The target is bacterial ketosteroid isomerase.

Target sequence: MDLSNKAILEKANEAVTQGDNEGFLSYCTDDTEWTFVGDRVLQGKQAVREYMATAYVEPPKFRVENLMADGEFVIAIGEISMKDENGKMIDYTYCDVWRFRDGKMAELKAFVIVK

Starting minibinder sequence: SFSGLSDEERERAMEAVREIMEAIKARIRELERRGEENGGEMTPADRRENKNLKEALLAATRLLAELMDQ

The predicted pose of the binder on its target:
Amino acid sequence: MDLSNKAILEKANEAVTQGDNEGFLSYCTDDTEWTFVGDRVLQGKQAVREYMATAYVEPPKFRVENLMADGEFVIAIGEISMKDENGKMIDYTYCDVWRFRDGKMAELKAFVIVK
Amino acid sequence: SFSGLSDEERERAMEAVREIMEAIKARIRELERRGEENGGEMTPADRRENKNLKEALLAATRLLAELMDQ
């Protein structure tokens, strides 16, 4: 039974919220490209791994309010809570537009806005 | 475009993107208000965030347009 792209994203998010960054990355293509809109672009799984190692002081916490799939795309919208370097929890509203290729996350365009 | 979404899914996605756009605008206003309170001078971090927010607003506007385009 093949998982839908929506279900794959849900499993990937479950892994990263448990602190399993490699579990998340196993659902990404090797050439995955993450664009934090207005901020930076991470090209390739290794760049994403390095980002996760430094930016995720503790695992991020997602509250997904909307999850929609259309062909190769999944749009996730909601809130993220993340701990900064000083131990302060920062809340964001977010919109992630994922493009999948062959059941793996190939591209992210992310809007991540401090509340 | 997102032509495979149902009418309901498309409308919900558009509303959610509009909510993101409002959050961006609200955050921009807050950072500019801080700068005014501080004698017209934003911190370097706030200035960088403000610049990034303005770029994000343009990109969100384009995403909204893509959702509207059938």

All structures and outcomes described here are computed predictions, and none has been measured experimentally.

The first variant makes the binder substitutions F2K and E49W, and scores far below the starting design. The binder's loop residue Phe2 rests on target Phe73 and Ile75, while Glu49, in helix 2, only grazes target Val114. The variant has no reliable bound pose, perhaps because lysine brings a charge to a nonpolar patch.

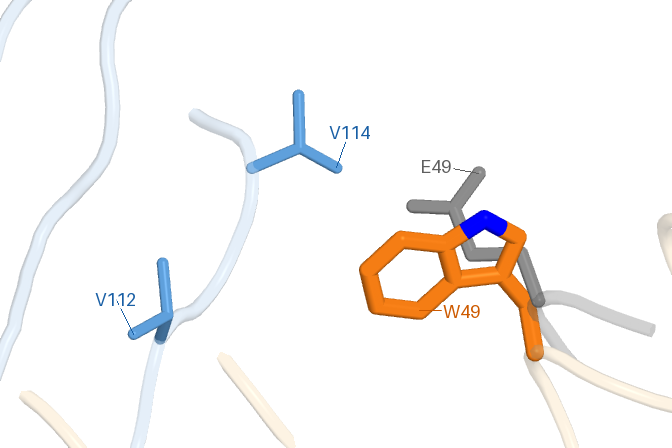
E49W near target Val112 and Val114, with the old side chain gray, the new one orange and target residues blue. Dashes in these pictures mark polar contacts in a single prediction; the discussion ignores those that don't recur across predictions.

F2H with R12Y also scores far below the start. Histidine is a more polar partner for target Phe73 and Ile75, and tyrosine replaces the helix 1 arginine that hydrogen-bonds to target Asn66. Where the new rings settle is uncertain.

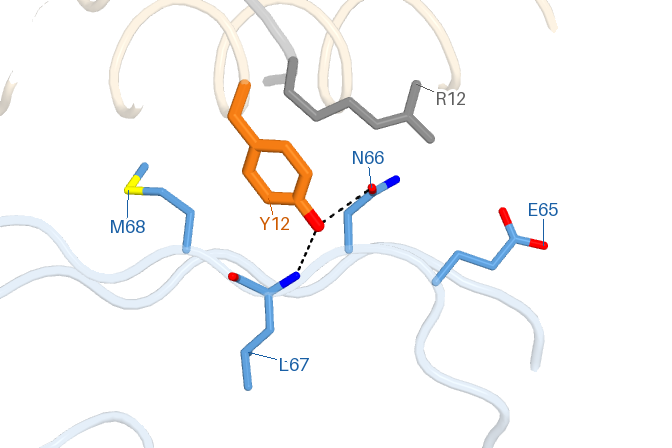
R12Y beside target Glu65, Asn66, Leu67 and Met68.

With F2L and A16E, predicted affinity decreases sharply. Leucine keeps binder position 2 nonpolar but gives up the ring. Ala16, in helix 1, lies against target Ile77, where a longer, charged side chain probably fits poorly, although no clear pose confirms this.

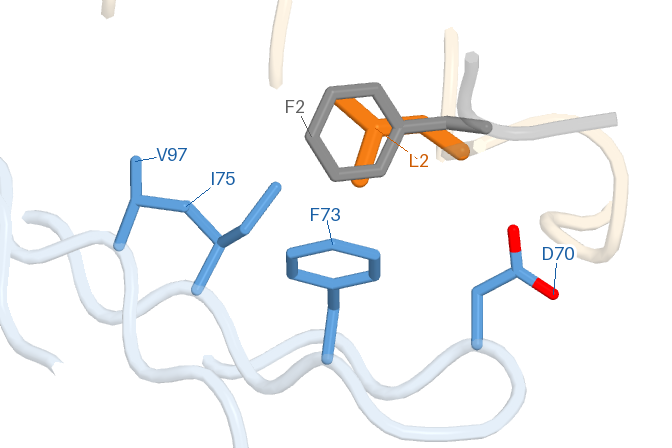
F2L among target Asp70, Phe73, Ile75 and Val97.

Pairing F2L with A26K is predicted to be harmful, and the binder's placement remains unresolved. Its Ala26 makes no lasting contact with the target, so suspicion falls on the loss of the Phe2 ring. The milder decline suggests that A16E carries its own cost in the previous variant.

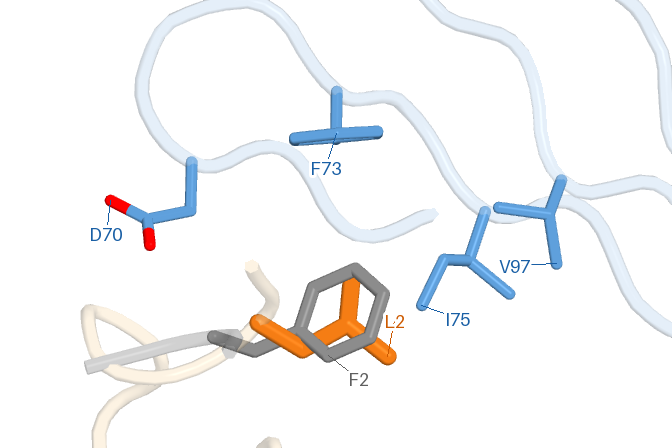
F2L facing target Phe73 and Ile75, with Asp70 and Val97 also drawn.

The variant carrying I20H and L53M scores below the start. Binder Ile20 spreads across target strand residues Thr93, Tyr94 and Cys95, and binder Leu53 meets target Ile113. A polar ring and a more flexible chain may reproduce this packing poorly, but their contacts cannot be assigned.

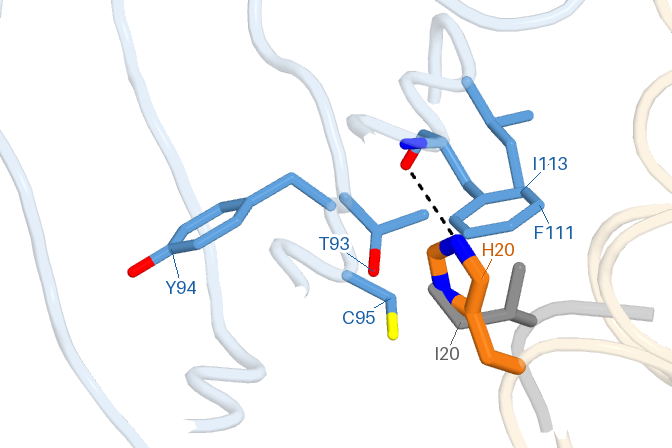
I20H near target Thr93, Tyr94, Cys95, Phe111 and Ile113.

I24L and E49I together decrease predicted affinity. Binder Ile24 leans on target Ile113, whereas binder Glu49 is peripheral. The branching of isoleucine may matter at position 24, but without a dependable pose the contacts do not explain the result.

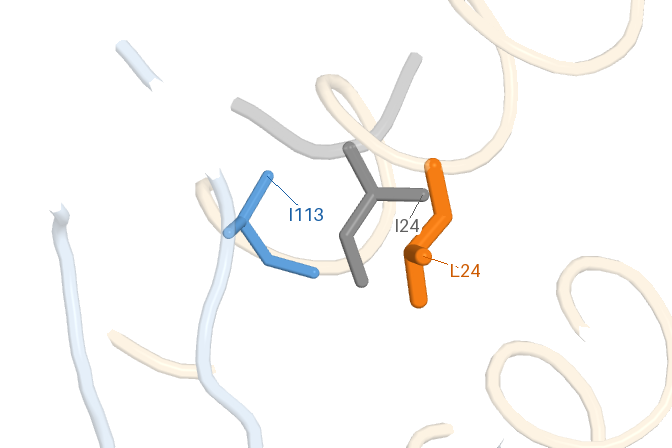
I24L next to target Ile113.

Combining I20E with E55K is predicted to be very harmful, and yields no settled complex. The first puts a carboxylate where binder Ile20 covers target Thr93 to Cys95, and the second reverses a charge at the fringe of target Gly38. Together with I20H, this suggests that position 20 prefers a nonpolar side chain.

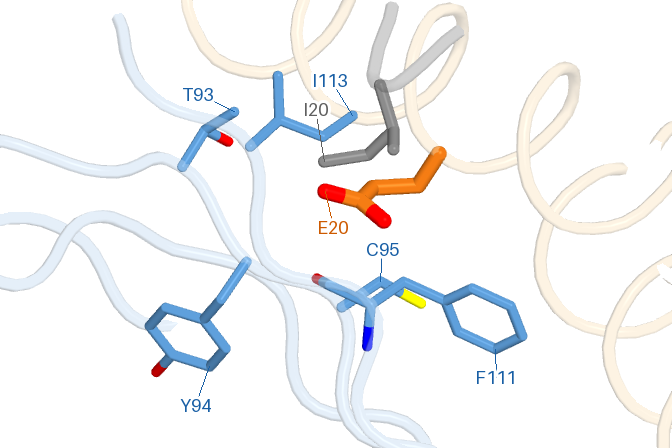
I20E near target Thr93, Tyr94, Cys95, Phe111 and Ile113.

With M21I and A59E, predicted affinity increases, and both substitutions carry forward in the best design so far. In helix 2, Ala59 touches only target Phe111. Glu59 keeps that contact, reaches target Val37 and forms a salt bridge with target Lys109. Glutamate suits such a boundary, since its methylene groups can lie on nonpolar surface while its tip meets a positive charge. Binder position 21 has no persistent target contact before or after, so Glu59 is the likelier contributor, though it is not tested alone.

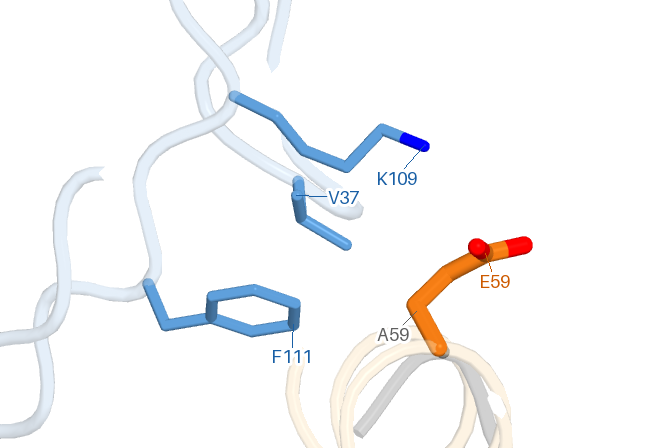
A59E with target Val37, Lys109 and Phe111.

A16W plus E59F scores far below this new best design, with no trustworthy pose. Phenylalanine cannot form the salt bridge to target Lys109, and tryptophan probably crowds the space that binder Ala16 occupies against target Ile77.

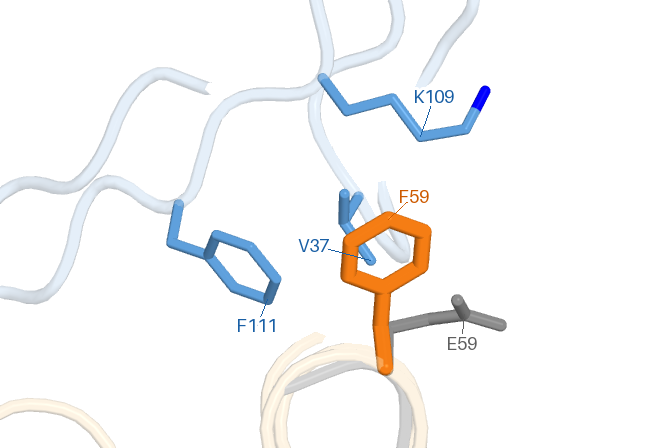
E59F with target Val37, Lys109 and Phe111.

A large decrease in predicted affinity follows F2D and A16E. Both introduce acids opposite nonpolar target residues, Phe73 and Ile75 for the former and Ile77 for the latter. The bound geometry is uncertain, but the cost of stripping water from these charges is a plausible cause.

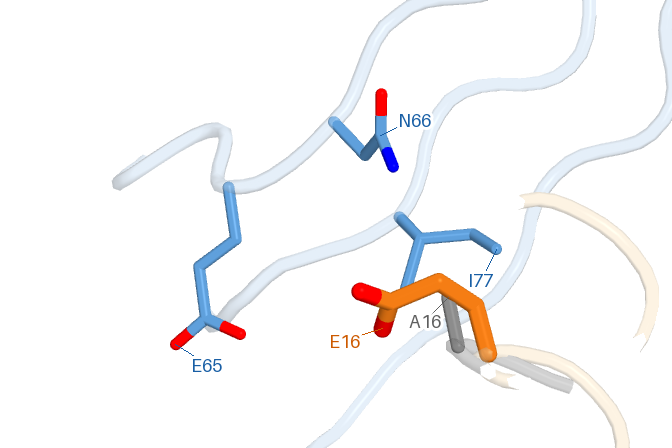
A16E near target Glu65, Asn66 and Ile77.

A56L with L58I scores far above the best design so far, and both substitutions are kept. In helix 2, Ala56 hardly reaches target Val37 and Phe111, whereas Leu56 sits against both. Binder position 58 has no stable contact either way, so filling a hydrophobic gap at position 56 is the more likely explanation.

The surrounding interface also adjusts. Binder Glu9 now meets target Met68, and binder Ile20 and Ala23 reach target Ile113. Meanwhile, binder Arg27, Leu53 and Glu59 release target Val114, Ile113 and Phe111, respectively.

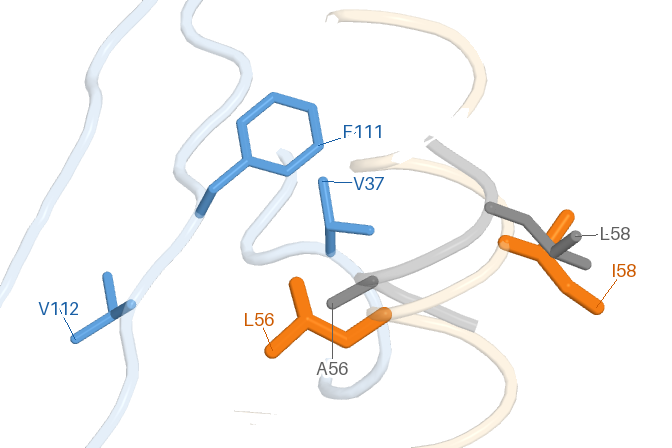
A56L and L58I with target Val37, Phe111 and Val112.

On this new background, R12T and A60W are predicted to be strongly harmful. Binder Arg12 now lies along target Asn66, and binder Ala60 sits close against target Phe111. Threonine may be too short for the first contact and tryptophan too bulky for the second, though neither can be placed with confidence.

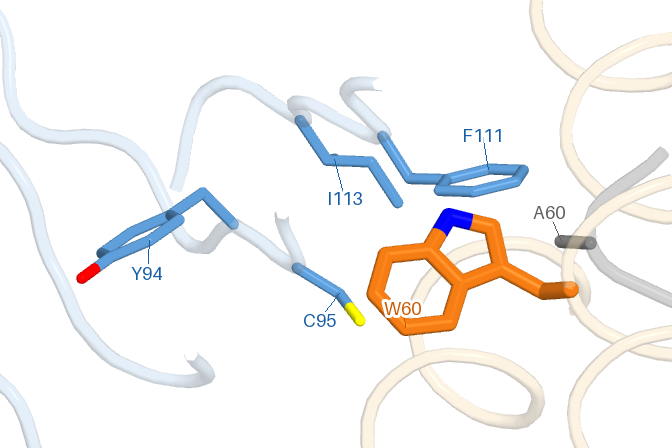
A60W among target Tyr94, Cys95, Phe111 and Ile113.

N52Y with E59D decreases predicted affinity steeply and leaves the pose in doubt. Binder Asn52 nestles against target loop residue Gly38 and hydrogen-bonds to its backbone, an arrangement that a large ring is unlikely to copy. Aspartate retains the charge of binder Glu59 but has less reach toward target Lys109.

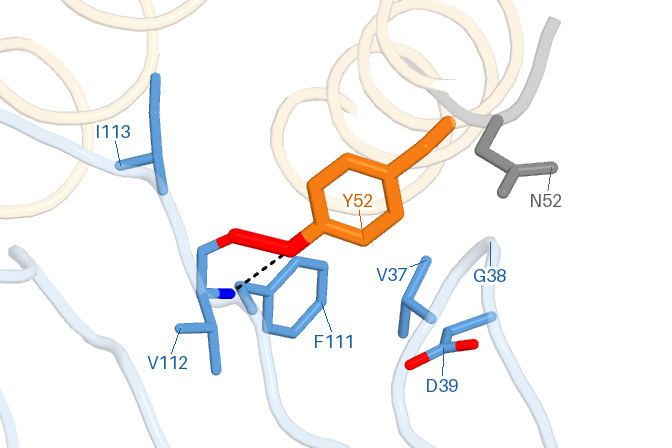
N52Y beside target Val37, Gly38 and Asp39, with Phe111 to Ile113 also drawn.

The G4R and N52L variant scores far below the best design so far, again without a clear binding mode. Binder Gly4 hydrogen-bonds through its backbone to target Asp70, and arginine could alter that loop's shape. Leucine is close to asparagine in size, but its side chain cannot hydrogen-bond to target Gly38.

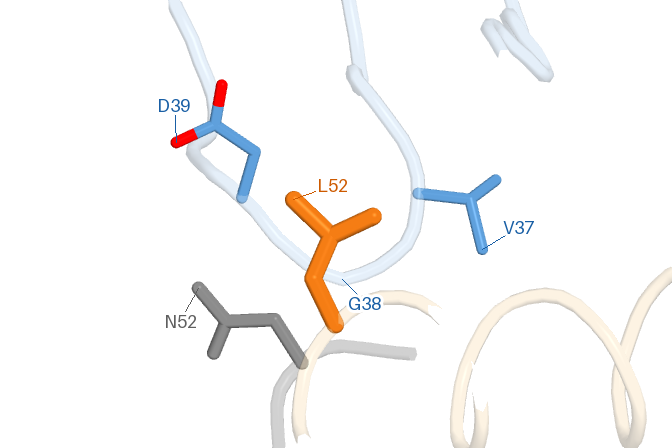
N52L beside target Val37, Gly38 and Asp39.

When F2N accompanies A60Y, predicted affinity decreases greatly. The variant removes the binder ring that now contacts target Phe73, Ile75 and Val97, and adds a ring where a methyl group meets target Phe111. Lost packing and crowding are both plausible, as no convincing pose emerges.

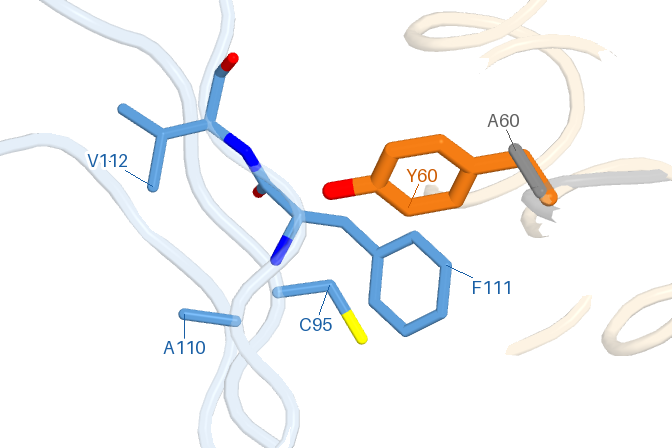
A60Y near target Cys95 and Phe111, with the variant laid onto the earlier design's pose.

R12E together with L56I is predicted to be highly harmful. Binder Ile56 retains target Val37 and Phe111 and adds Ile113, and binder Glu59 regains Phe111. Helix 1, however, loosens: Glu12 only brushes target Asn66, Glu9 leaves target Met68, and Ile20 loses target Thr93 and Tyr94. The added contacts on helix 2 apparently fail to compensate, and either substitution could cause the shift.

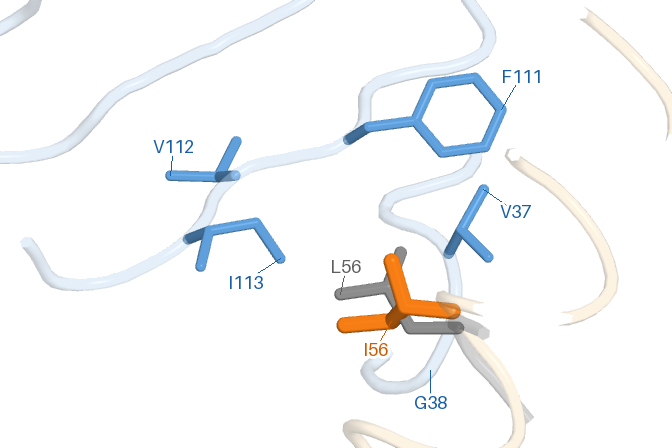
L56I among target Val37, Gly38, Phe111 and Ile113.

With R12Q and E59F, the binder scores far below the best design so far and has no well-defined pose. Glutamine shortens and neutralizes the side chain beside target Asn66, while phenylalanine removes the partner of target Lys109. Both E59F variants fare badly, consistent with a useful salt bridge.

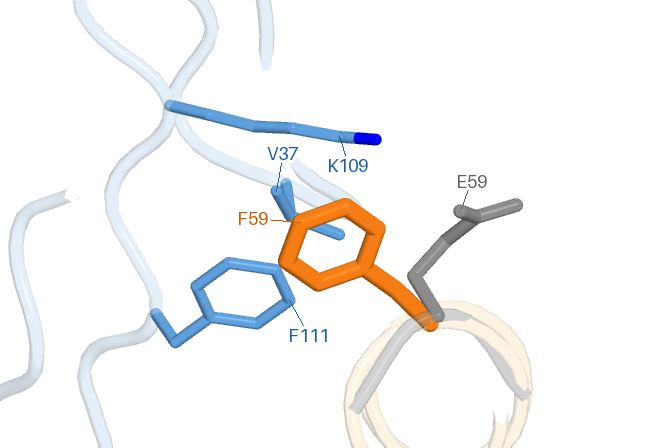
E59F near target Val37, Lys109 and Phe111, with the variant superimposed on the earlier design's pose.

G4S and D7S decrease predicted affinity. Binder Ser4 keeps the backbone hydrogen bond to target Asp70 and adds further hydrogen bonding and packing there. Binder Phe2 also reaches Asp70, and binder Glu59 regains target Phe111. These gains do not explain the decline. Glycine's conformational freedom may matter, or binder Asp7, which has no regular target contact, may stabilize the start of helix 1.

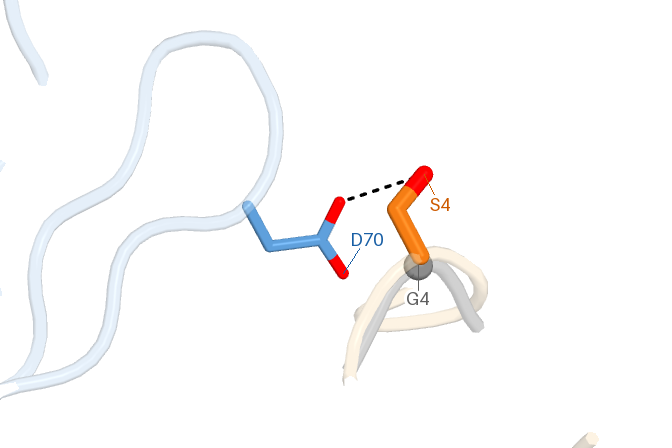
G4S next to target Asp70.

L56A combined with E59D scores far below the best design so far. Binder Ala56 again only skims target Val37 and Phe111. Binder Asp59 touches both but makes no salt bridge to target Lys109, and binder Leu63 loses Phe111. Side-chain length appears to matter at both substituted positions.

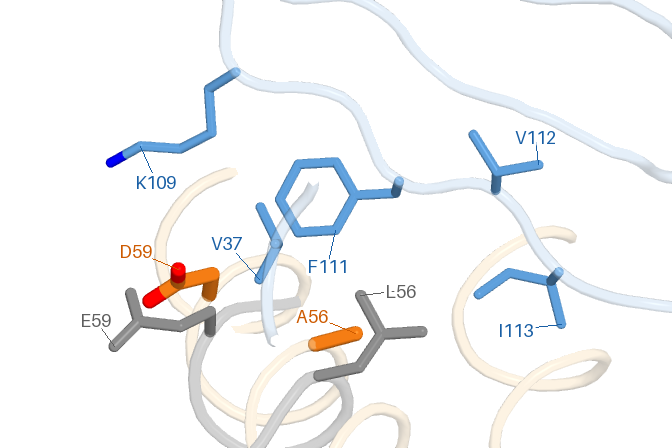
L56A and E59D with target Val37, Lys109 and Phe111.

The best design overall carries M21I, A56L, L58I and A59E. It scores far above the start, and its interface is predicted with confidence.

Final sequence: SFSGLSDEERERAMEAVREIIEAIKARIRELERRGEENGGEMTPADRRENKNLKELLIEATRLLAELMDQ

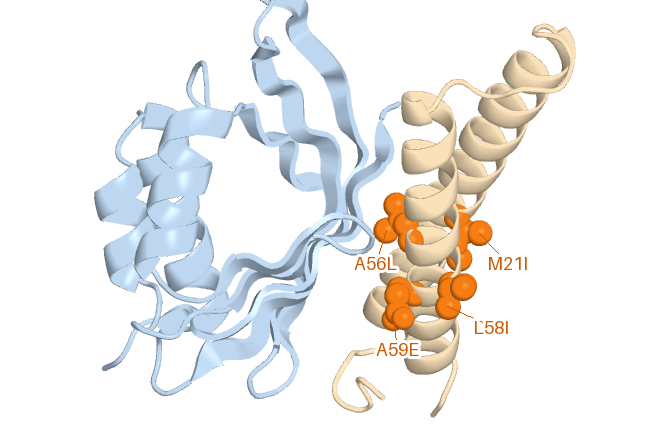
The final complex, with the target pale blue, the binder pale orange and the side chains of M21I, A56L, L58I and A59E as orange spheres.

The predictions favor a binder that covers the target's largely nonpolar strands with closely sized side chains and places polar partners at the edges. On helix 2, this means leucine at position 56 against target Val37 and Phe111, glutamate at 59 to reach target Lys109, and asparagine at 52 for the backbone of target Gly38. Binder Ala60 and Leu63 complete the packing around target Phe111.

On helix 1, they favor arginine at 12 beside target Asn66, a small residue at 16 against target Ile77, and isoleucines at 20 and 24 around target Ile113. The binder's opening loop does best with Phe2 on target Phe73, Ile75 and Val97, and Gly4 beside target Asp70.

Because substitutions come in pairs, these individual preferences remain inferences. The predictions argue against polar or charged residues at binder positions 2 and 20, bulk or charge at 16, large rings at 60, replacing the amide at 52, and shortening the side chains at 56 and 59.